Side-chain replacements in a nanobody against an Actinomycetes ATPase

The target was an ATPase from Actinomycetes, possibly just one domain of it.

Target sequence: MVDVVTRITIDRPIAEVAAYARDPATATEWYRNIASSRQLTPDPLRVGSKIAFVANFLGRHLEYVYEVVEMVDDRRFVMRTSDGPFAMETTYEWEALGGSSTRMSLRNRGTPTGFSKLVAPLMSPAMRRANRTDLRTLKARLET

Starting nanobody, numbered sequentially along the chain: EVQLVESGGGLVQAGGSLRLSCVASGITGGLNAAAWYRQPPGNERDWVATILDDITFYADSVKGRFTVSRDNAKNTLYLQMNSLEPEDTATYYCWDLDRGIWGQGTLVTVSS

This is the structural model for those sequences.
């Protein structure tokens, strides 16, 4: 069981940040460990949409499908494992800090099964490091 | 083609010190996330210490006695082991977390 929350401030309006972050088409632009993402369900993105991901993390190749389970304006976006080797939930939250700045939170929680027992002590710290790096990349792309 | 080679193991008396090295070849960008593990004779491999960017953390059994560090100019991970006990006898392995690669190990024997 892991529960990792990472936060960053991005000097862009909330609508711009939320639209970029939740768009499956941009996932490979800011997630270092995601090799591909593909929306399996028709546009537009909505609750019930499914996205297939291919990723590499802690020496493991991962293929999984997330389902969008919550989508509340530009404030909250939740995906949960629909198909794959683990039960995980990813939550994005955005809060406007005035008209031109946004606080983004990225939460990963669940049970990342199918990893070697050897990596268990490293799972949360490695995930936190990865999330921090990814949010910094997202910030950099949006602010240019 | 990336390889990790541990060295610095050997025989040491209890209370002594050793410094282990793990040299990475065939990489670019350094060893930013790496760990030491050990496998005592007849037992499973256990986690010892980790360095993630600027953060280090340790198994309780080695805290205060072992120090993990690195020199990215040399692509080398180190484990300084002080106040060694016979229970520290094991083959020590390095692991590159980002690349998912293990070294071949170096044997440390601590005699009483």
């Amino acid at each position: 069981m892991v529960d990792v929350v990472t936060r960053i401030t991005i000097d862009r309006p909330i609508a711009e940040v939320a639209a970029y972050a939740r768009d499956p088409a941009t996932a490979t632009e800011w997630y270092r460990n995601i090799a591909s993402s593909r929306q399996l369900t028709p546009d537009p993105l909505r609750v019930g949409s499914k996205i297939a991901f291919v990723a590499n993390f802690l020496g493991r190749h991962l293929e999984y499908v997330y389902e969008v389970v919550e989508m509340v304006d530009d404030r909250r976006f939740v995906m949960r494992t629909s198909d794959g080797p683990f039960a995980m939930e990813t939550t994005y939250e955005w809060e406007a800090l005035g008209g031109s700045s946004t606080r983004m939170s990225l939460r990963n929680r669940g049970t990342p099964t199918g990893f070697s027992k050897l990596v268990a002590p490293l799972m949360s710290p490695a995930m936190r490091r990865a999330n921090r790096t990814d949010l910094r990349t997202l910030k950099a792309r949006l602010e240019t | 083609e990336v390889q990790l080679v541990e060295s610095g193991g050997g025989l040491v008396q209890a209370g002594g010190s050793l410094r282990l090295s793990c040299v990475a070849s065939g990489i670019t960008g350094g060893l930013n996330a790496a760990a030491w593990y050990r496998q005592p004779p007849g037992n499973e491999r256990d986690w010892v210490a980790t360095i993630l960017d600027d953060i280090t953390f340790y198994a309780d059994s080695v805290k205060g006695r072992f120090t993990v560090s690195r020199d990215n100019a040399k692509n080398t991970l180190y484990l300084q082991m002080n106040s060694l006990e016979p229970e520290d006898t094991a083959t020590y392995y390095c692991w590159d977390l980002d690349r998912g690669i293990w070294g071949q190990g170096t044997l440390v024997t601590v005699s009483s």

Every structure and binding outcome described here was predicted by computation, and none was measured.

1. The first variant made T50S in the binder's CDR2, where Thr50 rested against target Leu122. The predicted binding call was a gain, and this became the working design. Ser50 only grazed Leu122, while binder Leu52 lost its contact with target Arg129 and binder Phe57 lost its contact with Leu122. Removing a methyl group may have eased crowding, but the contacts alone did not explain the gain.

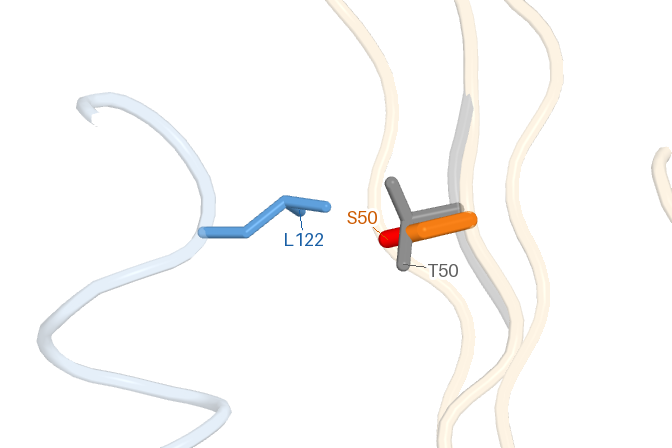
T50S beside target Leu122, with the old side chain in gray, the new one in orange and target residues in blue. Each close-up shows one of several predicted models, with close polar atoms joined by dashes; the description keeps to bonds found in a majority of the models.

2. L52Y in CDR2 came with D98W in CDR3. Leu52 had leaned on target Pro125, and Asp98 had formed salt bridges with target Arg32 and Arg129. Predicted binding was greatly weakened relative to the working design. No reliable placement of the binder emerged. Lost charge pairing and added aromatic bulk were both plausible causes.

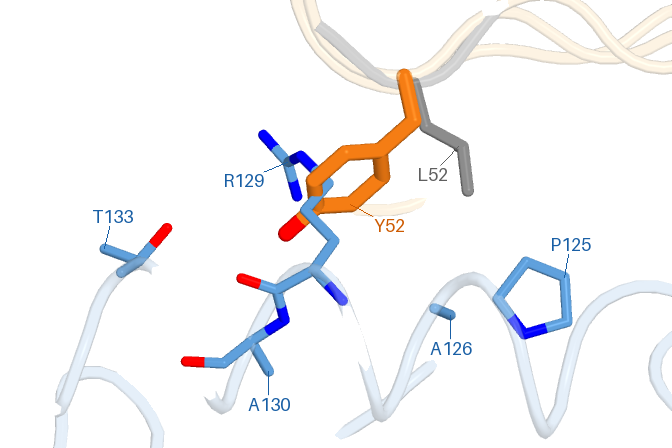
L52Y overlaid on the earlier design's pose, near target Pro125, Ala126 and Arg129.

3. L52V was tested alone, shortening the CDR2 side chain that lay against target Pro125. For this binder, the replacement was predicted to hinder binding severely. The model could not settle on an arrangement for the complex. Valine is hydrophobic too, but it branches closer to the backbone and may have lacked the reach to cover the proline ring.

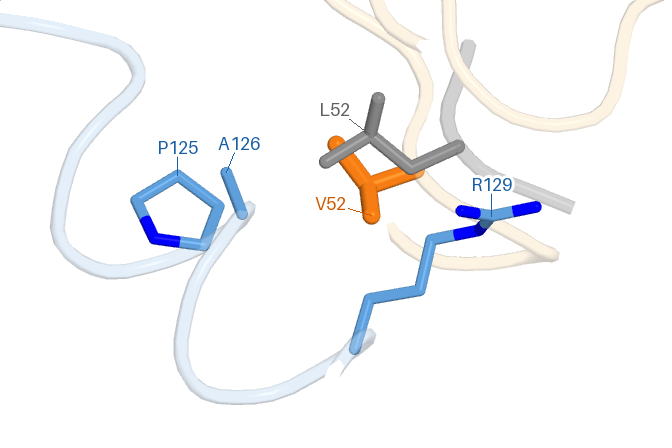
L52V with target Pro125, Ala126 and Arg129.

4. L52F and D98E again changed the binder's contact with target Pro125 and its salt bridges to Arg32 and Arg129. The computed call was a large loss, with no dependable binding geometry. Both replacements preserved the general chemistry, hydrophobic at 52 and acidic at 98, so size or shape probably mattered at one or both sites.

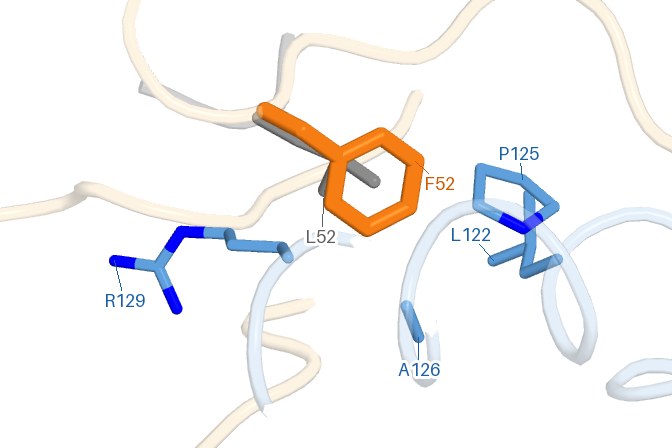
L52F among target Leu122, Pro125, Ala126 and Arg129.

5. L97W replaced the CDR3 leucine that nestled against target Leu58 and Leu122. Modelled binding came out much weaker than for the working design, and the binder's position was left uncertain. Leu97 had spanned a target loop and a helix, and a broad, rigid indole probably did not fit that space.

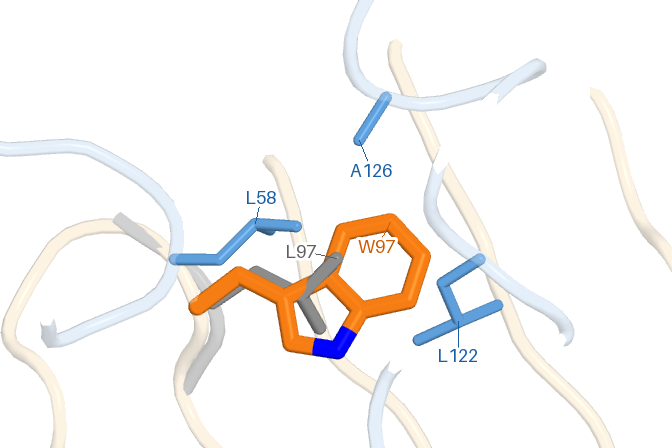
L97W superimposed on the earlier design's pose, beside target Leu58, Leu122 and Ala126.

6. F57Q in CDR2 was paired with G100T in CDR3. Phe57 had rested on target Pro125, while Gly100 had just brushed target Gly59. Together they were predicted to help binding, and both were carried into the working design. Gln57 kept the Pro125 contact and Thr100 sat more fully against Gly59, although binder Asp98 lost its salt bridge to target Arg32. The added contact with the loop may have helped, but neither replacement was tested alone.

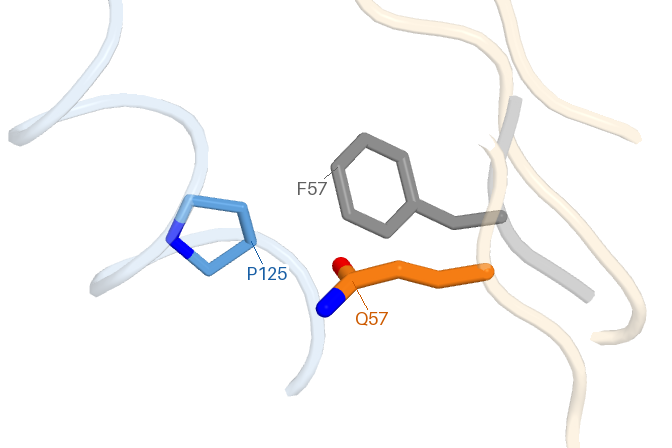
F57Q next to target Pro125.

7. D98N swapped acid for amide at the CDR3 residue that still formed a salt bridge with target Arg129. The predicted call was a large loss. Asn98 made only glancing contact with Arg129, and binder Leu97 came away from target Leu122. Since asparagine is nearly the same size as aspartate, the negative charge was probably what mattered, perhaps also by holding the neighboring leucine in place.

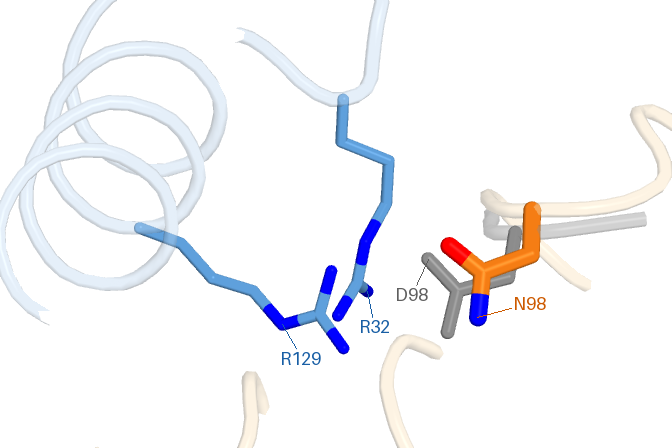
D98N with target Arg32 and Arg129.

8. L97Y and D98W changed adjacent CDR3 residues, the first touching target Leu58 and Leu122 and the second paired with Arg129. Computed binding fell far below that of the working design. No trustworthy complex was obtained. The pair combined extra bulk at 97 with loss of charge at 98, each of which had already looked costly.

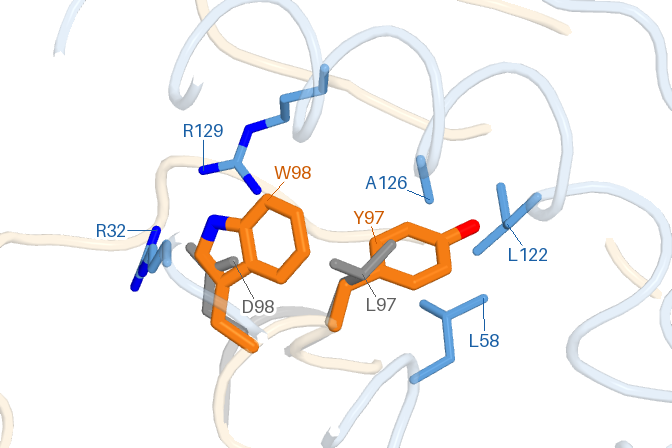
L97Y and D98W laid over the earlier design's pose, with target Arg32, Leu58, Leu122, Ala126 and Arg129.

9. S50G and D54S altered CDR2 residues with only light contacts, Ser50 to target Leu122 and Asp54 to target Arg132. The pair was predicted to hinder binding badly, and the binder could not be placed with confidence. Such marginal contacts did not explain so large a drop. Glycine may have loosened the backbone, or Asp54 may have supplied useful charge near the arginine.

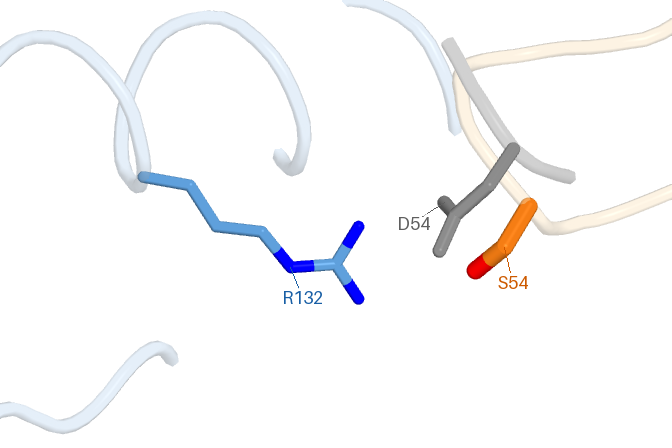
D54S near target Arg132.

10. S50Q lengthened the CDR2 side chain that skimmed target Leu122. The modelled call was a loss, though a milder one than for the preceding variant. Gln50 made fuller contact with Leu122, but binder framework residue Trp47 lost its own. Glutamine may have displaced a better hydrophobic partner, which fitted the earlier preference for serine over threonine.

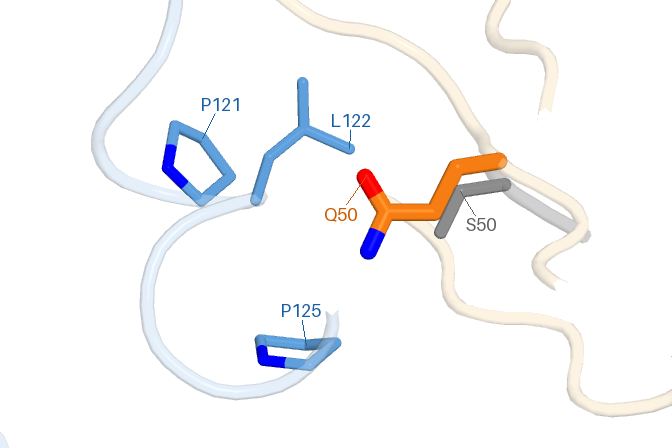
S50Q alongside target Pro121, Leu122 and Pro125.

11. I55Q in CDR2 accompanied D98W in CDR3. Ile55 had been in faint contact with target Arg132, and Asp98 had paired with Arg129. Predicted binding was sharply weakened relative to the working design, with no convincing docked arrangement. Removing the charge at 98 could have been enough, so little could be learned about Gln55.

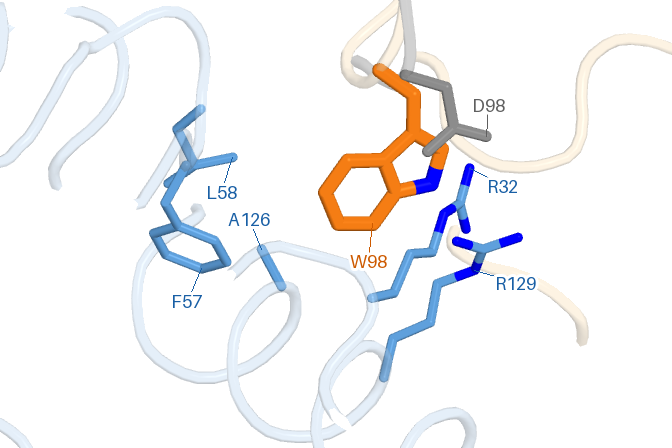
D98W surrounded by target Arg32, Phe57, Leu58, Ala126 and Arg129.

12. D53K reversed the charge of a CDR2 residue that both lay against target Arg129 and formed a salt bridge with it. For this binder, it was predicted to hinder binding severely. The geometry of the complex was unresolved. Lysine would have removed the ion pair and brought a positive charge toward an arginine-rich stretch of helix, making repulsion a likely contributor.

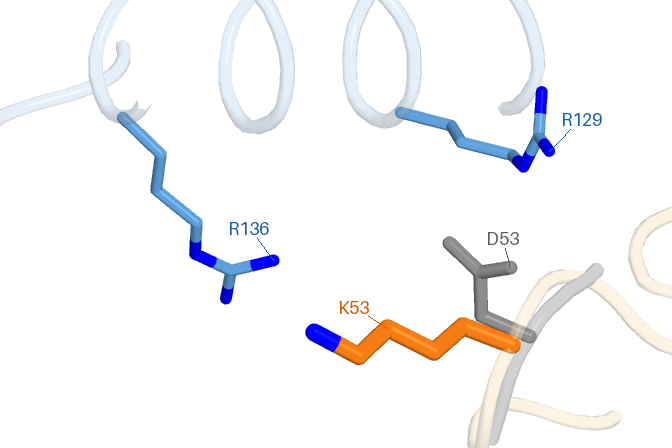
D53K with target Arg129 and Arg136.

13. Q57L in CDR2 and T100K in CDR3 replaced the residues resting on target Pro125 and Gly59, respectively. The computed call was a large loss. Both new side chains kept those contacts, but binder Leu97 no longer reached target Leu122, as had happened with D98N. Lysine might have disturbed CDR3 or been unwelcome near the target's arginines, although Leu57 could not be ruled out as the cause.

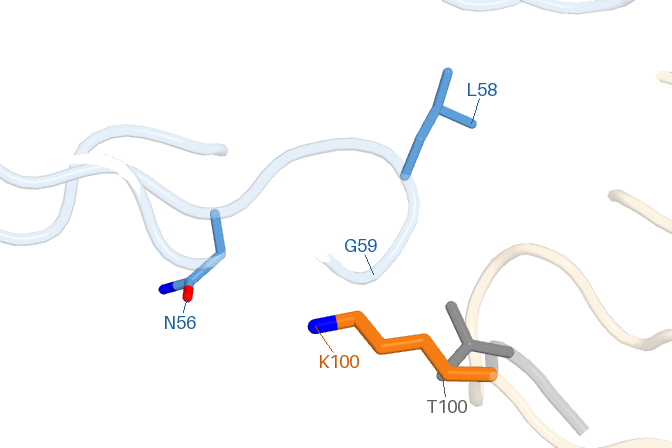
T100K beside target Asn56, Leu58 and Gly59.

14. N32T in CDR1 was combined with L97N in CDR3. Binder Asn32 had grazed target Arg129, and Leu97 had sat against target Leu58 and Leu122. Modelled binding was far weaker than for the working design. Thr32 gained a hydrogen bond to Arg129, but Asn97 only brushed Leu58, Leu122 and Ala126, and binder Trp47 lost contact with Leu122. The hydrogen bond probably could not make up for a polar amide facing a hydrophobic patch.

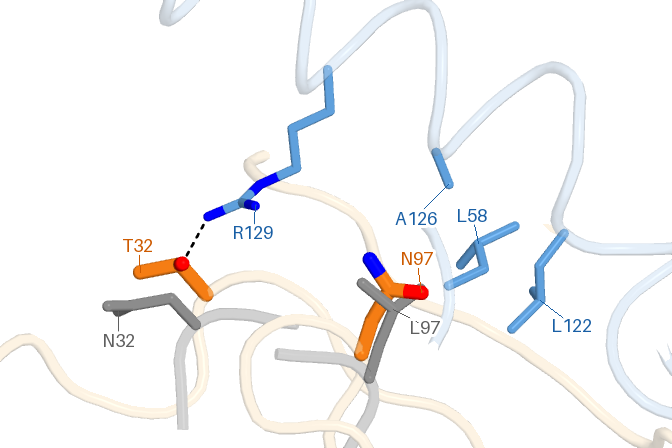
L97N and N32T with target Leu58, Leu122, Ala126 and Arg129.

15. A33V in CDR1 and D53L in CDR2 changed residues that both pressed against target Arg129, with Asp53 also supplying a salt bridge. The pair was predicted to hinder binding greatly, and no credible binding mode emerged. Leucine could not replace the ion pair, and valine may have crowded the arginine as well.

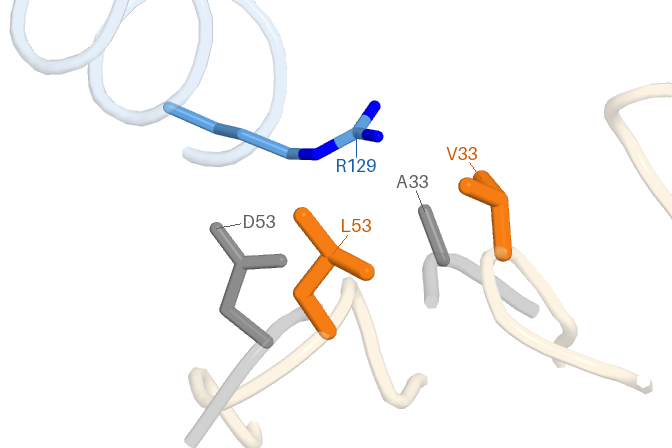
D53L and A33V around target Arg129.

16. L97N and T100R changed the CDR3 residues touching target Leu58 and Leu122, and target Gly59, respectively. The predicted call was a large loss, with the binder's placement in doubt. Asparagine would again have given up hydrophobic contact, while arginine added positive charge near target Arg60. Either could have been responsible.

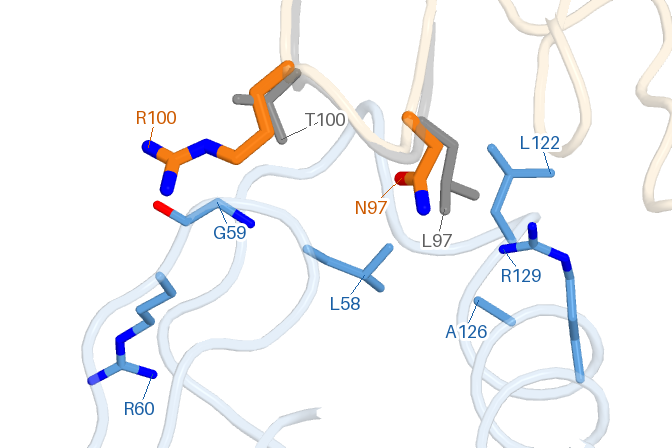
L97N and T100R mapped onto the earlier design's pose, near target Leu58, Gly59, Arg60, Leu122 and Arg129.

17. D53L and L97F replaced CDR2's salt bridge partner for target Arg129 and CDR3's contact with target Leu58 and Leu122. Computed binding was much weakened relative to the working design. The model gave no dependable complex. The lost charge and the larger ring were both reasonable suspects, in line with the earlier variants at these positions.

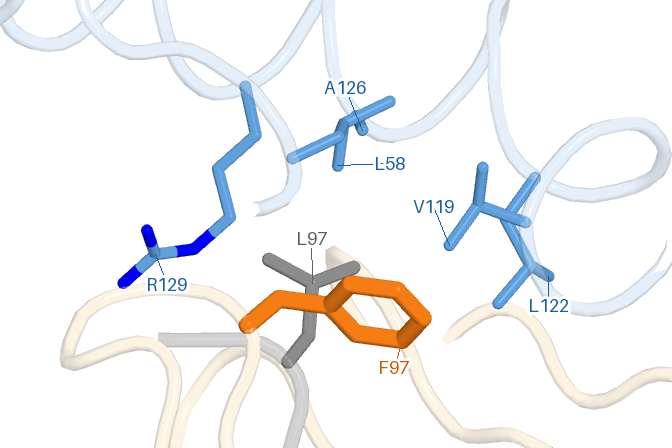
L97F among target Leu58, Val119, Leu122, Ala126 and Arg129.

The best design overall was variant 6, carrying T50S, F57Q and G100T. It was predicted to bind far better than the starting nanobody, although its modelled interface was only moderately confident.

Final sequence: EVQLVESGGGLVQAGGSLRLSCVASGITGGLNAAAWYRQPPGNERDWVASILDDITQYADSVKGRFTVSRDNAKNTLYLQMNSLEPEDTATYYCWDLDRTIWGQGTLVTVSS

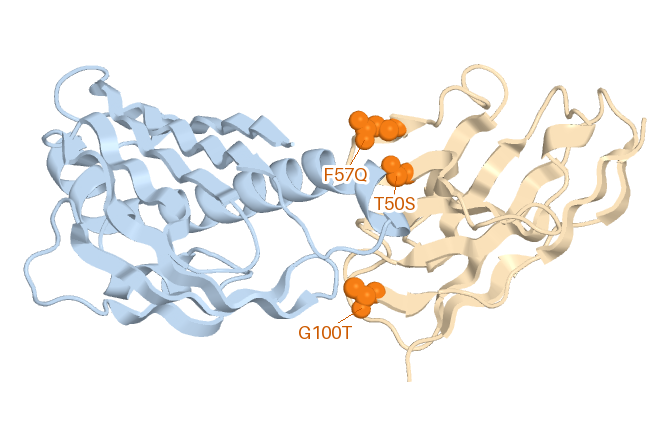
The final complex, with the target in pale blue, the binder in pale orange and the side chains that differ from the start as orange spheres.

For this target, the predictions favored hydrophobic cover along the helical surface from Leu118 to Pro125. Binder framework residues Tyr37, Arg45 and Trp102 surrounded target Leu118, with Tyr37 also hydrogen bonding to its backbone. Binder Trp47 covered target Pro121 and Leu122, and Trp95 covered Val119 and Leu122. None of these binder residues was varied, so their importance was inferred from contacts alone. Leucine was favored at binder position 52, against Pro125, and at 97, against Leu58 and Leu122. L52V and L97W each did much worse alone, and no combination changing either leucine helped.

The predictions also favored negative charge around target Arg129, supplied by binder Asp53 and Asp98, with Ala33 close alongside. A small serine suited position 50, apparently leaving room for Trp47 to reach Leu122. Gln57 against target Pro125 and Thr100 against target Gly59 were favored as a pair.

The changes to avoid, on these predictions, were removing or reversing either charge facing Arg129, altering the size or polarity of Leu52 or Leu97, and enlarging residue 50. Positive charge at 100 and the S50G and D54S pair also looked unfavorable, though that evidence came only from combined replacements.